Biochemist: The target is a bacterial methylated-DNA-[protein]-cysteine S-methyltransferase DNA binding domain-containing protein: MPKIDRKFKDMVYYFVFQIPEGRVMTYGQLATLCGYPRAARAVGQIAHFGPIDLPWHRVVNKKGGLAATFSFGGLEGQRKLLEQEGIDIVDNRINNLEEYLWQPINYR

The starting nanobody, numbered sequentially, is: QLQLVESGGGLVQAGGSLRLSCTASGSTGSMGWFRQGPGKEREFVAYISSDGDSTYYADSVKGRFTISRDNAKNTLYLQMNSLKSEDTAVYYCAAIDYSRRGTRVWGKGTRVTVSS

Predicted starting complex, target first:
Amino acid sequence: MPKIDRKFKDMVYYFVFQIPEGRVMTYGQLATLCGYPRAARAVGQIAHFGPIDLPWHRVVNKKGGLAATFSFGGLEGQRKLLEQEGIDIVDNRINNLEEYLWQPINYR
Amino acid sequence: QLQLVESGGGLVQAGGSLRLSCTASGSTGSMGWFRQGPGKEREFVAYISSDGDSTYYADSVKGRFTISRDNAKNTLYLQMNSLKSEDTAVYYCAAIDYSRRGTRVWGKGTRVTVSS
Repeated sequence: MPKIDRKFKDMVYYFVFQIPEGRVMTYGQLATLCGYPRAARAVGQIAHFGPIDLPWHRVVNKKGGLAATFSFGGLEGQRKLLEQEGIDIVDNRINNLEEYLWQPINYR
Repeated sequence: QLQLVESGGGLVQAGGSLRLSCTASGSTGSMGWFRQGPGKEREFVAYISSDGDSTYYADSVKGRFTISRDNAKNTLYLQMNSLKSEDTAVYYCAAIDYSRRGTRVWGKGTRVTVSS
């Protein structure tokens, strides 16, 4: 697993900063975009300790599952924020995840 | 609600420099610059964290552009050096509205034209 260095953290912040309201990315998707496709767990650590102003509620696991460790109210806190953005959640998972996935490099 | 106003755009010759500013009506979270060239979609230029400690640049501008912020003045800057014709675009300021967690707010943009 790669070290969580400044370049990696800054790259994750840059992608998360861009996630539109009503859309999400997965930890694995972020890791892949940053050049470390096997480092989804490291992205999770970055999310947990990262700047609180970034929309970390828009980052979910590969099955659309919410984080029990989400800093602002765990599962319920993250669910509330996503539902306020119109995202359909069932049993603490995004229903039909592919409908909400955001791809920042679709334009290349 | 949070408002962002860009300034400093204009006409500049290739190889020249220009400094953009973006003044926010209040405190902001993370901020960034985006741009939209003629006939193109908006693309990311630069990001800076709320405390200014973390920055990130698009590969196309790395080494030529510097993002910075002055939180006492609620102002974001973009220093653009070694300008190229492909830098011609409307430049947009963006910020996370801290009071409305996760809400990204956009300025109206400032036009930069780089002539050869």

Structural biologist: Every structure and outcome here comes from computational prediction, and none is confirmed by experiment.

Biochemist: The first round changes binder tyrosine 98 to arginine and arginine 101 to valine. What happens?

Structural biologist: Tyr98 rests against target Asp53, while Arg101 touches target Phe72 and hydrogen-bonds to the Ile52 backbone. Computed binding goes up, so both edits carry forward. Arg98 has no stable partner, but Val101 meets target Phe72 and Leu81, a hydrophobic patch that plausibly suits it.

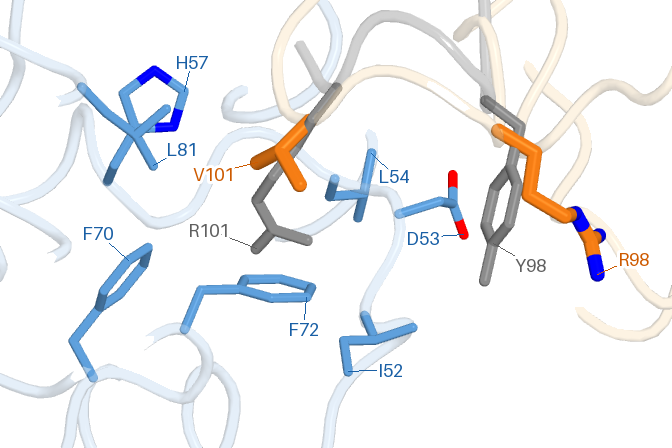
Arginine 101 to valine and tyrosine 98 to arginine, with old side chains gray, new ones orange, and target residues including Asp53, Phe72 and Leu81 blue. Throughout, dashed lines are the polar contacts of just the one model drawn; the text follows the consensus of the predictions, so the two can differ.

Biochemist: What about threonine 55 to valine and arginine 104 to serine?

Structural biologist: Thr55 only grazes target Asp10, whereas Arg104 lies against target Phe17 and Gln18 and hydrogen-bonds to their backbones. The pair is expected to reduce affinity and is dropped. Val55 remains peripheral and Ser104 makes no lasting contact, so losing arginine's reach is the likelier cause.

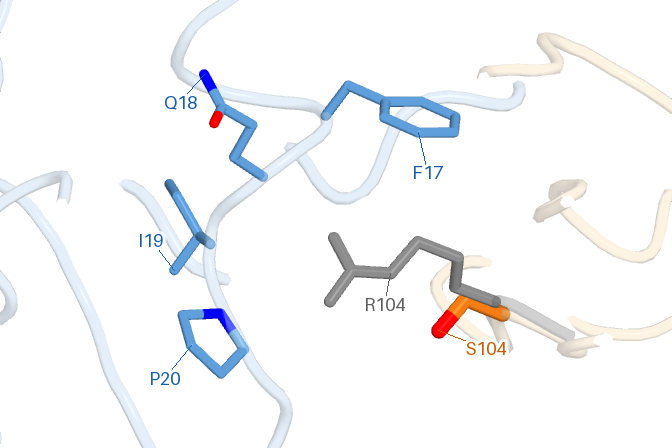
Arginine 104 to serine, near target Phe17 and Gln18.

Biochemist: And serine 54 to histidine with arginine 104 to tyrosine?

Structural biologist: Ser54 hydrogen-bonds to target Asp10 and touches Tyr13, and Arg104 holds target Phe17 and Gln18. Computed binding goes down sharply against the running best. No reliable pose emerges, so lost hydrogen bonds or crowding by the rings are only guesses.

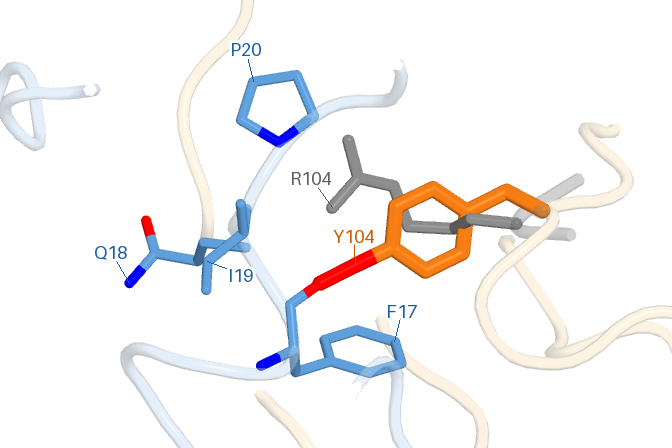
Arginine 104 to tyrosine, beside target Phe17 and Gln18.

Biochemist: Next come serine 30 to histidine and isoleucine 96 to glycine.

Structural biologist: Both old residues contact target Phe17 and Asp53, with Ser30 hydrogen-bonding to the aspartate. Computed binding goes up substantially, making this the running best. His30 preserves serine's interactions and adds target Pro51 and Leu54, while Gly96 hardly touches anything. Elsewhere, binder Asp51 and Asp53 gain salt bridges to target Arg6. Removing isoleucine may make room for the histidine ring, though the contributions cannot be separated.

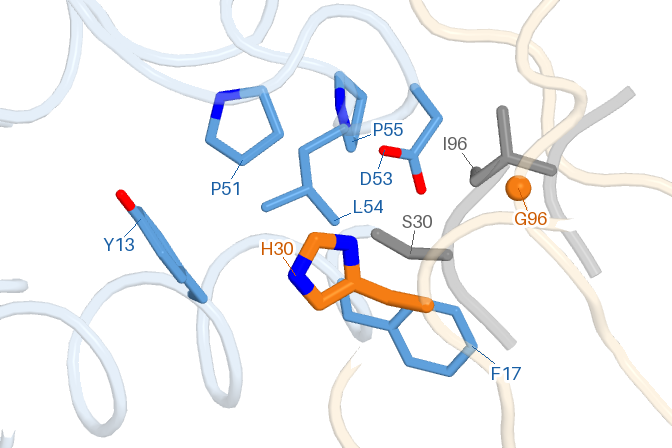
Serine 30 to histidine and isoleucine 96 to glycine, with target Phe17, Pro51, Asp53 and Leu54.

Biochemist: How do glycine 96 to glutamate and glycine 102 to serine fare?

Structural biologist: Gly96 skims target Phe17 and Asp53, and Gly102 shares a backbone hydrogen bond with target Ile52. These edits are expected to reduce affinity greatly. Glu96 presses against target Asp53, probably an unfavorable meeting of negative charges, while Ser102 merely brushes target His57, Arg58 and Glu85.

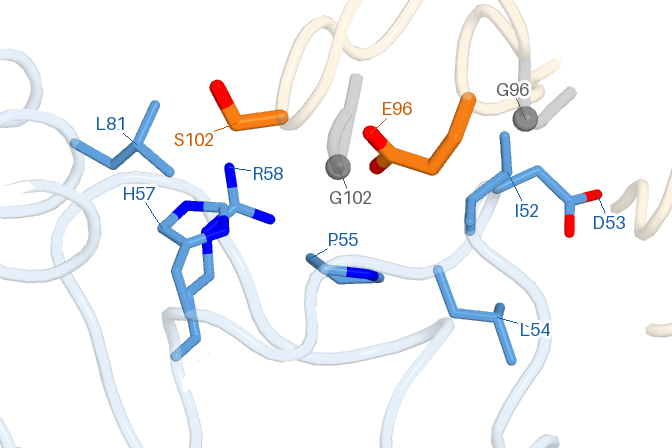
Glycine 102 to serine and glycine 96 to glutamate, near target Ile52, Asp53 and Arg58.

Biochemist: What follows from histidine 30 to phenylalanine and arginine 104 to isoleucine?

Structural biologist: His30 hydrogen-bonds to target Asp53, and Arg104 to the target's Phe17 backbone. Computed binding goes down steeply. Both replacements still touch Phe17, but those hydrogen bonds disappear, the pose shifts, and Gly102 loses its bond to target Ile52. Nonpolar contact alone apparently cannot hold the same arrangement.

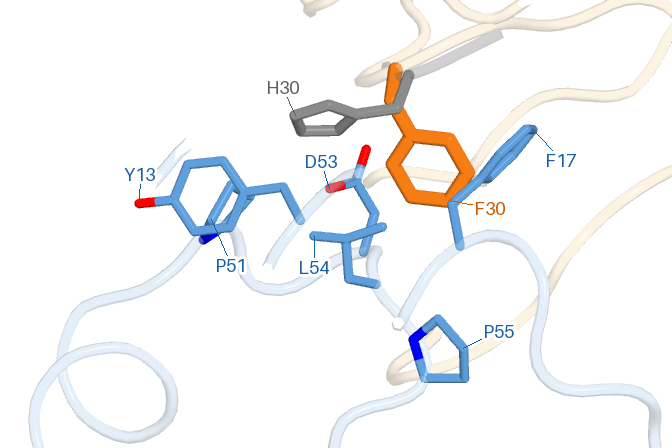
Histidine 30 to phenylalanine, among target Phe17, Asp53 and Leu54.

Biochemist: Now take tyrosine 47 to threonine and arginine 98 to glutamine.

Structural biologist: Tyr47 sits against Tyr14 and Phe17 on a target helix, while Arg98 scarcely reaches target Ile52 and Asp53. Computed binding goes down a long way. Both replacements keep the same partners, but binder Phe44 loses target Tyr14 and binder Tyr56 loses target Met11. Although other contacts form, the ring at 47 may be needed to support this aromatic cluster.

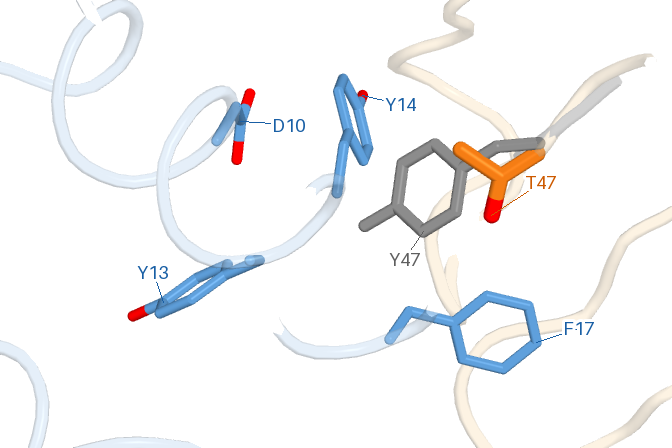
Tyrosine 47 to threonine, facing target Tyr14 and Phe17.

Biochemist: This round combines histidine 30 to arginine, valine 101 to arginine and arginine 104 to methionine. What results?

Structural biologist: His30 contacts target Phe17, Pro51, Asp53 and Leu54, and Val101 touches target Phe72. Arg104 holds target Phe17 but lies near the similarly charged Arg58. Computed binding is essentially unchanged, and the running best stays. Arg30 keeps histidine's partners, adds target Tyr13 and forms a salt bridge with target Asp53. Arg101 still meets Phe72, and Met104 touches Phe17 without a hydrogen bond. Gains and losses may cancel.

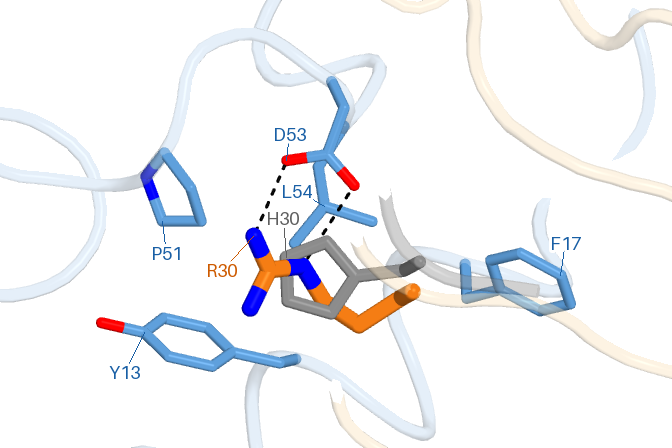
Histidine 30 to arginine, with target Tyr13, Phe17 and Asp53.

Biochemist: What of glycine 32 to tyrosine and aspartate 51 to glutamine?

Structural biologist: Gly32 lies just within reach of target Phe17, and Asp51 forms a salt bridge with target Arg6. The combination is expected to reduce affinity severely. The binder cannot be placed reliably; tyrosine may not fit, and glutamine lacks the charge for that bridge.

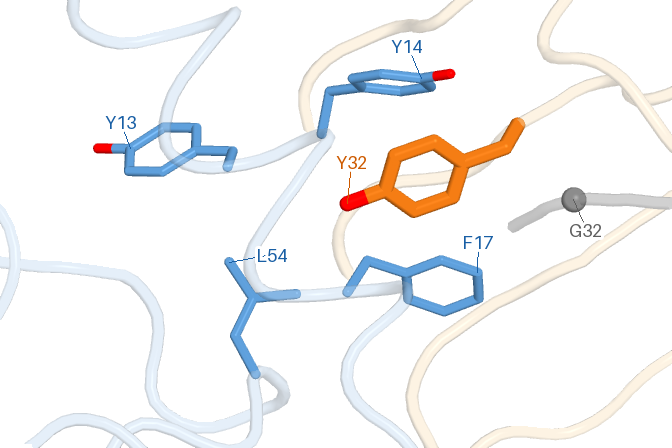
Glycine 32 to tyrosine, near target Tyr13, Tyr14 and Phe17.

Biochemist: And glycine 29 to tyrosine, serine 54 to valine and threonine 55 to isoleucine?

Structural biologist: Gly29 grazes target Asp53, Ser54 touches target Asp10, and Thr55 has no consistent partner. Together the edits are expected to enhance affinity, and all join the running best. Tyr29 lies against target Ile52 and Asp53, Val54 keeps Asp10, and Ile55 stays unengaged. Binder Arg98 also gains Ile52. Broader coverage of this target loop may outweigh losing binder Asp51's salt bridge and Gly102's backbone hydrogen bond.

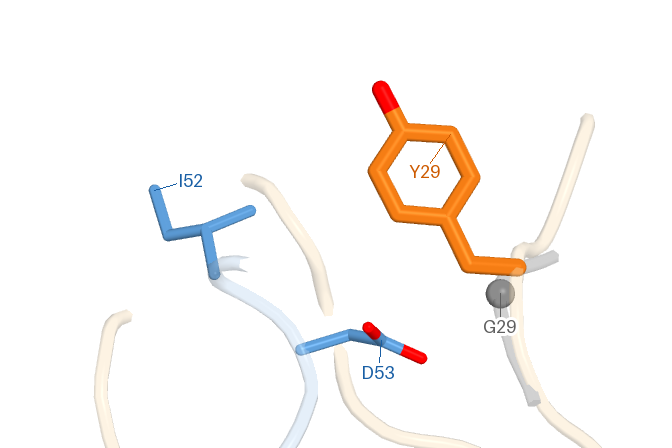
Glycine 29 to tyrosine, beside target Ile52 and Asp53.

Biochemist: What happens with histidine 30 to serine and glycine 96 to isoleucine?

Structural biologist: His30 spans target Phe17 and the loop around Asp53, which Gly96 only skims. Computed binding goes down heavily, leaving no dependable pose. That supports the value of the histidine and glycine pairing, though the contacts don't explain why the original residues allow a pose in the starting design but not here.

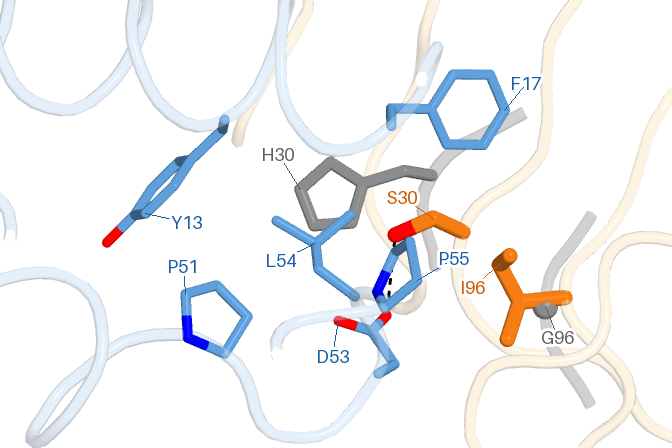
Histidine 30 to serine and glycine 96 to isoleucine, with target Phe17, Pro51 and Asp53.

Biochemist: How about histidine 30 to aspartate and tyrosine 47 to tryptophan?

Structural biologist: His30 hydrogen-bonds to target Asp53, and Tyr47 lies on target Tyr14 and Phe17. This round is expected to reduce affinity greatly. The pose is uncertain, but aspartate could repel target Asp53, and tryptophan could crowd the helix.

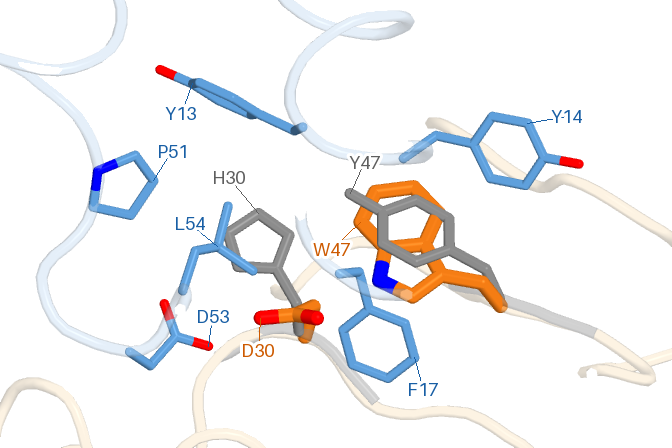
Histidine 30 to aspartate and tyrosine 47 to tryptophan, laid onto the earlier design's pose near target Tyr14, Phe17 and Asp53.

Biochemist: Then histidine 30 to tyrosine with valine 101 to serine?

Structural biologist: His30 nestles among target Phe17, Pro51, Asp53 and Leu54, while Val101 now touches target Ile52 and Phe72. Computed binding goes down sharply. Without a trustworthy pose, I can only suggest that tyrosine fits histidine's site poorly or that serine gives up useful hydrophobic contact.

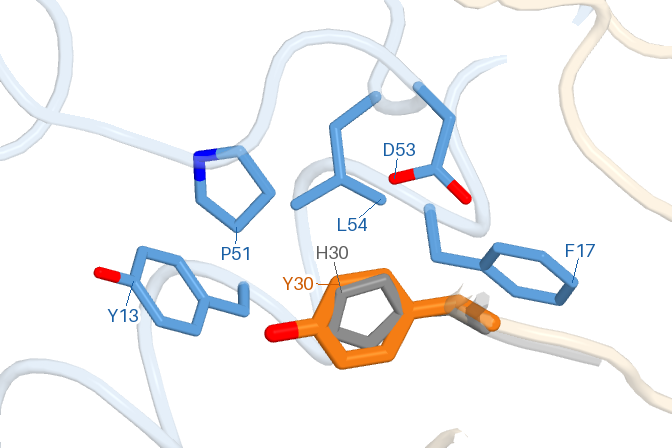
Histidine 30 to tyrosine, among target Phe17, Pro51 and Asp53.

Biochemist: What do glycine 102 to proline and arginine 104 to phenylalanine do?

Structural biologist: Gly102 brushes target His57, Arg58, Leu81 and Glu85, and Arg104 hydrogen-bonds to the target's Phe17 backbone. The edits are expected to reduce affinity drastically, and no clear pose remains. Proline may constrain the binder loop, and phenylalanine's side chain cannot donate that hydrogen bond.

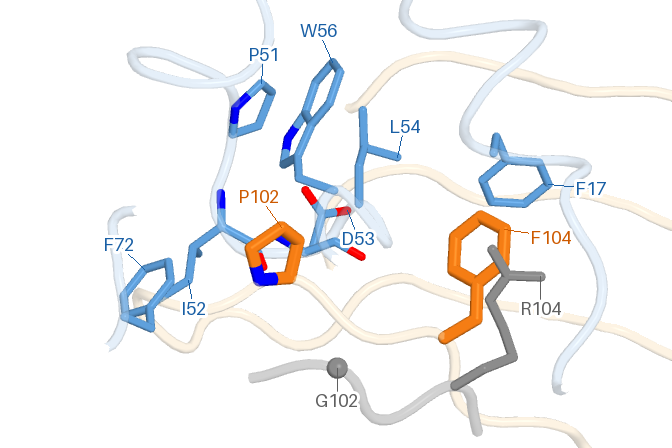
Arginine 104 to phenylalanine and glycine 102 to proline, overlaid on the earlier design's pose near target Phe17, Ile52 and Phe72.

Biochemist: Consider tyrosine 47 to valine and valine 54 to histidine.

Structural biologist: Tyr47 contacts target Tyr14 and Phe17, and Val54 contacts target Asp10. Computed binding goes down by a wide margin, with the placement unresolved. Shrinking 47 or putting histidine at 54 might disturb the fit along the helix; each also features in an earlier loss, but never alone.

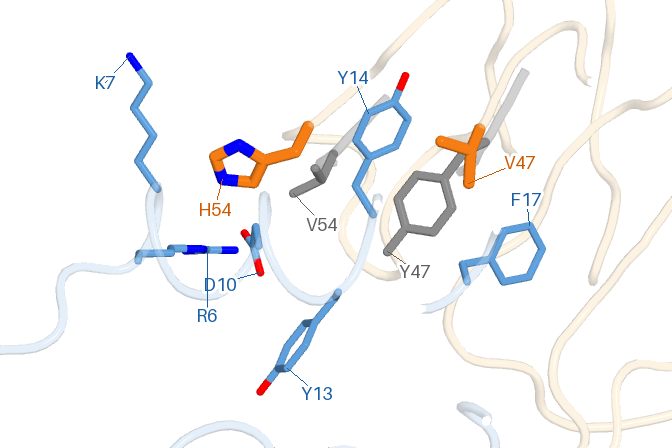
Tyrosine 47 to valine and valine 54 to histidine, facing target Asp10, Tyr14 and Phe17.

Biochemist: And glycine 96 to alanine together with valine 101 to serine?

Structural biologist: Gly96 hardly reaches target Asp53, while Val101 rests on target Ile52 and Phe72. Computed binding goes down steeply, and there is no reliable pose to inspect. Even a methyl group might crowd binder His30, but the polar serine could equally be responsible.

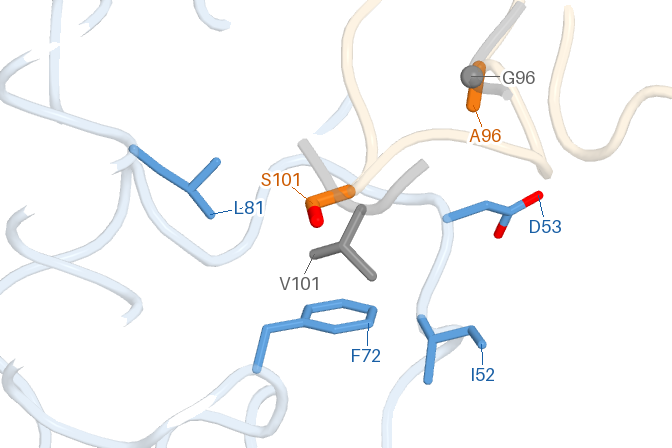
Valine 101 to serine and glycine 96 to alanine, near target Ile52, Asp53 and Phe72.

Biochemist: Where do methionine 31 to isoleucine and tyrosine 56 to tryptophan lead?

Structural biologist: Met31 grazes target Phe17, and Tyr56 lies against target Met11 and Tyr14. The pair is expected to reduce affinity, so the running best stands. Both replacements keep the same partners, and the contacts don't explain the decline.

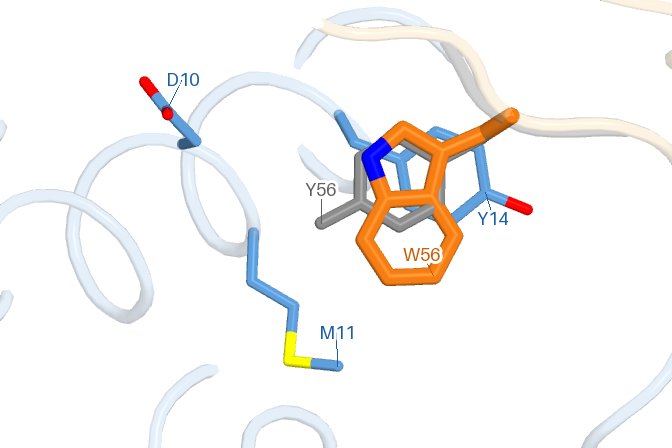
Tyrosine 56 to tryptophan, beside target Asp10, Met11 and Tyr14.

Biochemist: What about tyrosine 29 to glycine, glycine 96 to isoleucine and valine 101 to arginine?

Structural biologist: Tyr29 covers target Ile52 and Asp53, Gly96 skims that aspartate, and Val101 touches target Ile52 and Phe72. Computed binding goes down substantially. Gly29 makes little contact, Arg101 moves to target Leu81, and Ile96 meets target Phe17 and Asp53. Binder Arg98 gains a salt bridge to that aspartate, but His30 loses its hydrogen bonding there and its contact with target Pro51. This suggests that bulk at 96 competes with His30.

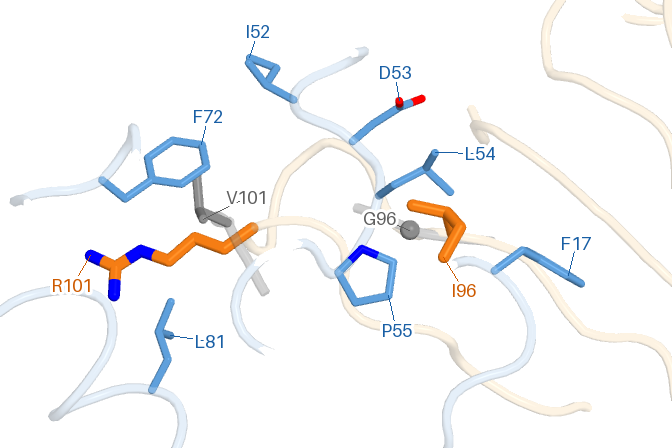
Valine 101 to arginine and glycine 96 to isoleucine, with target Phe17, Asp53, Phe72 and Leu81.

Biochemist: Which design is best overall?

Structural biologist: The one from round ten, carrying Tyr29, His30, Val54, Ile55, Gly96, Arg98 and Val101. Its computed binding is far above the starting design's, and its interface is predicted with confidence: QLQLVESGGGLVQAGGSLRLSCTASGSTYHMGWFRQGPGKEREFVAYISSDGDVIYYADSVKGRFTISRDNAKNTLYLQMNSLKSEDTAVYYCAAGDRSRVGTRVWGKGTRVTVSS

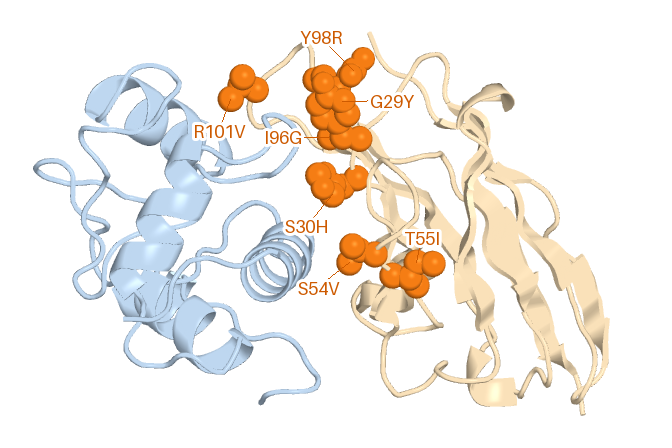
The whole final complex, with the target pale blue, the binder pale orange and side chains that differ from the start as orange spheres.

Biochemist: So what does this target want from a binder?

Structural biologist: The predictions favor an aromatic surface, binder Phe34, Phe44, Tyr47 and Tyr56, against the target helix bearing Met11, Tyr14, Phe17 and Gln18. Nearby, the binder's acidic Asp53 pairs with target Arg6.

At the target loop from Pro51 to Leu54, they favor a residue at binder position 30 that both fills space and hydrogen-bonds to target Asp53. Histidine does this alongside glycine at 96, and arginine is a possible alternative. Binder Tyr29 extends the coverage, and hydrophobic Val101 suits target Ile52 and Phe72. Binder Arg104 reaches the target's Phe17 backbone, although one combination tolerates methionine there and arginine at 101.

Because the edits come in groups, the cautions remain inferences. The predictions disfavor acidic residues near target Asp53, phenylalanine or tyrosine at binder position 30, added bulk at 32, 96 or 102, small residues at 47, histidine at 54, serine at 101, and short or aromatic side chains at 104.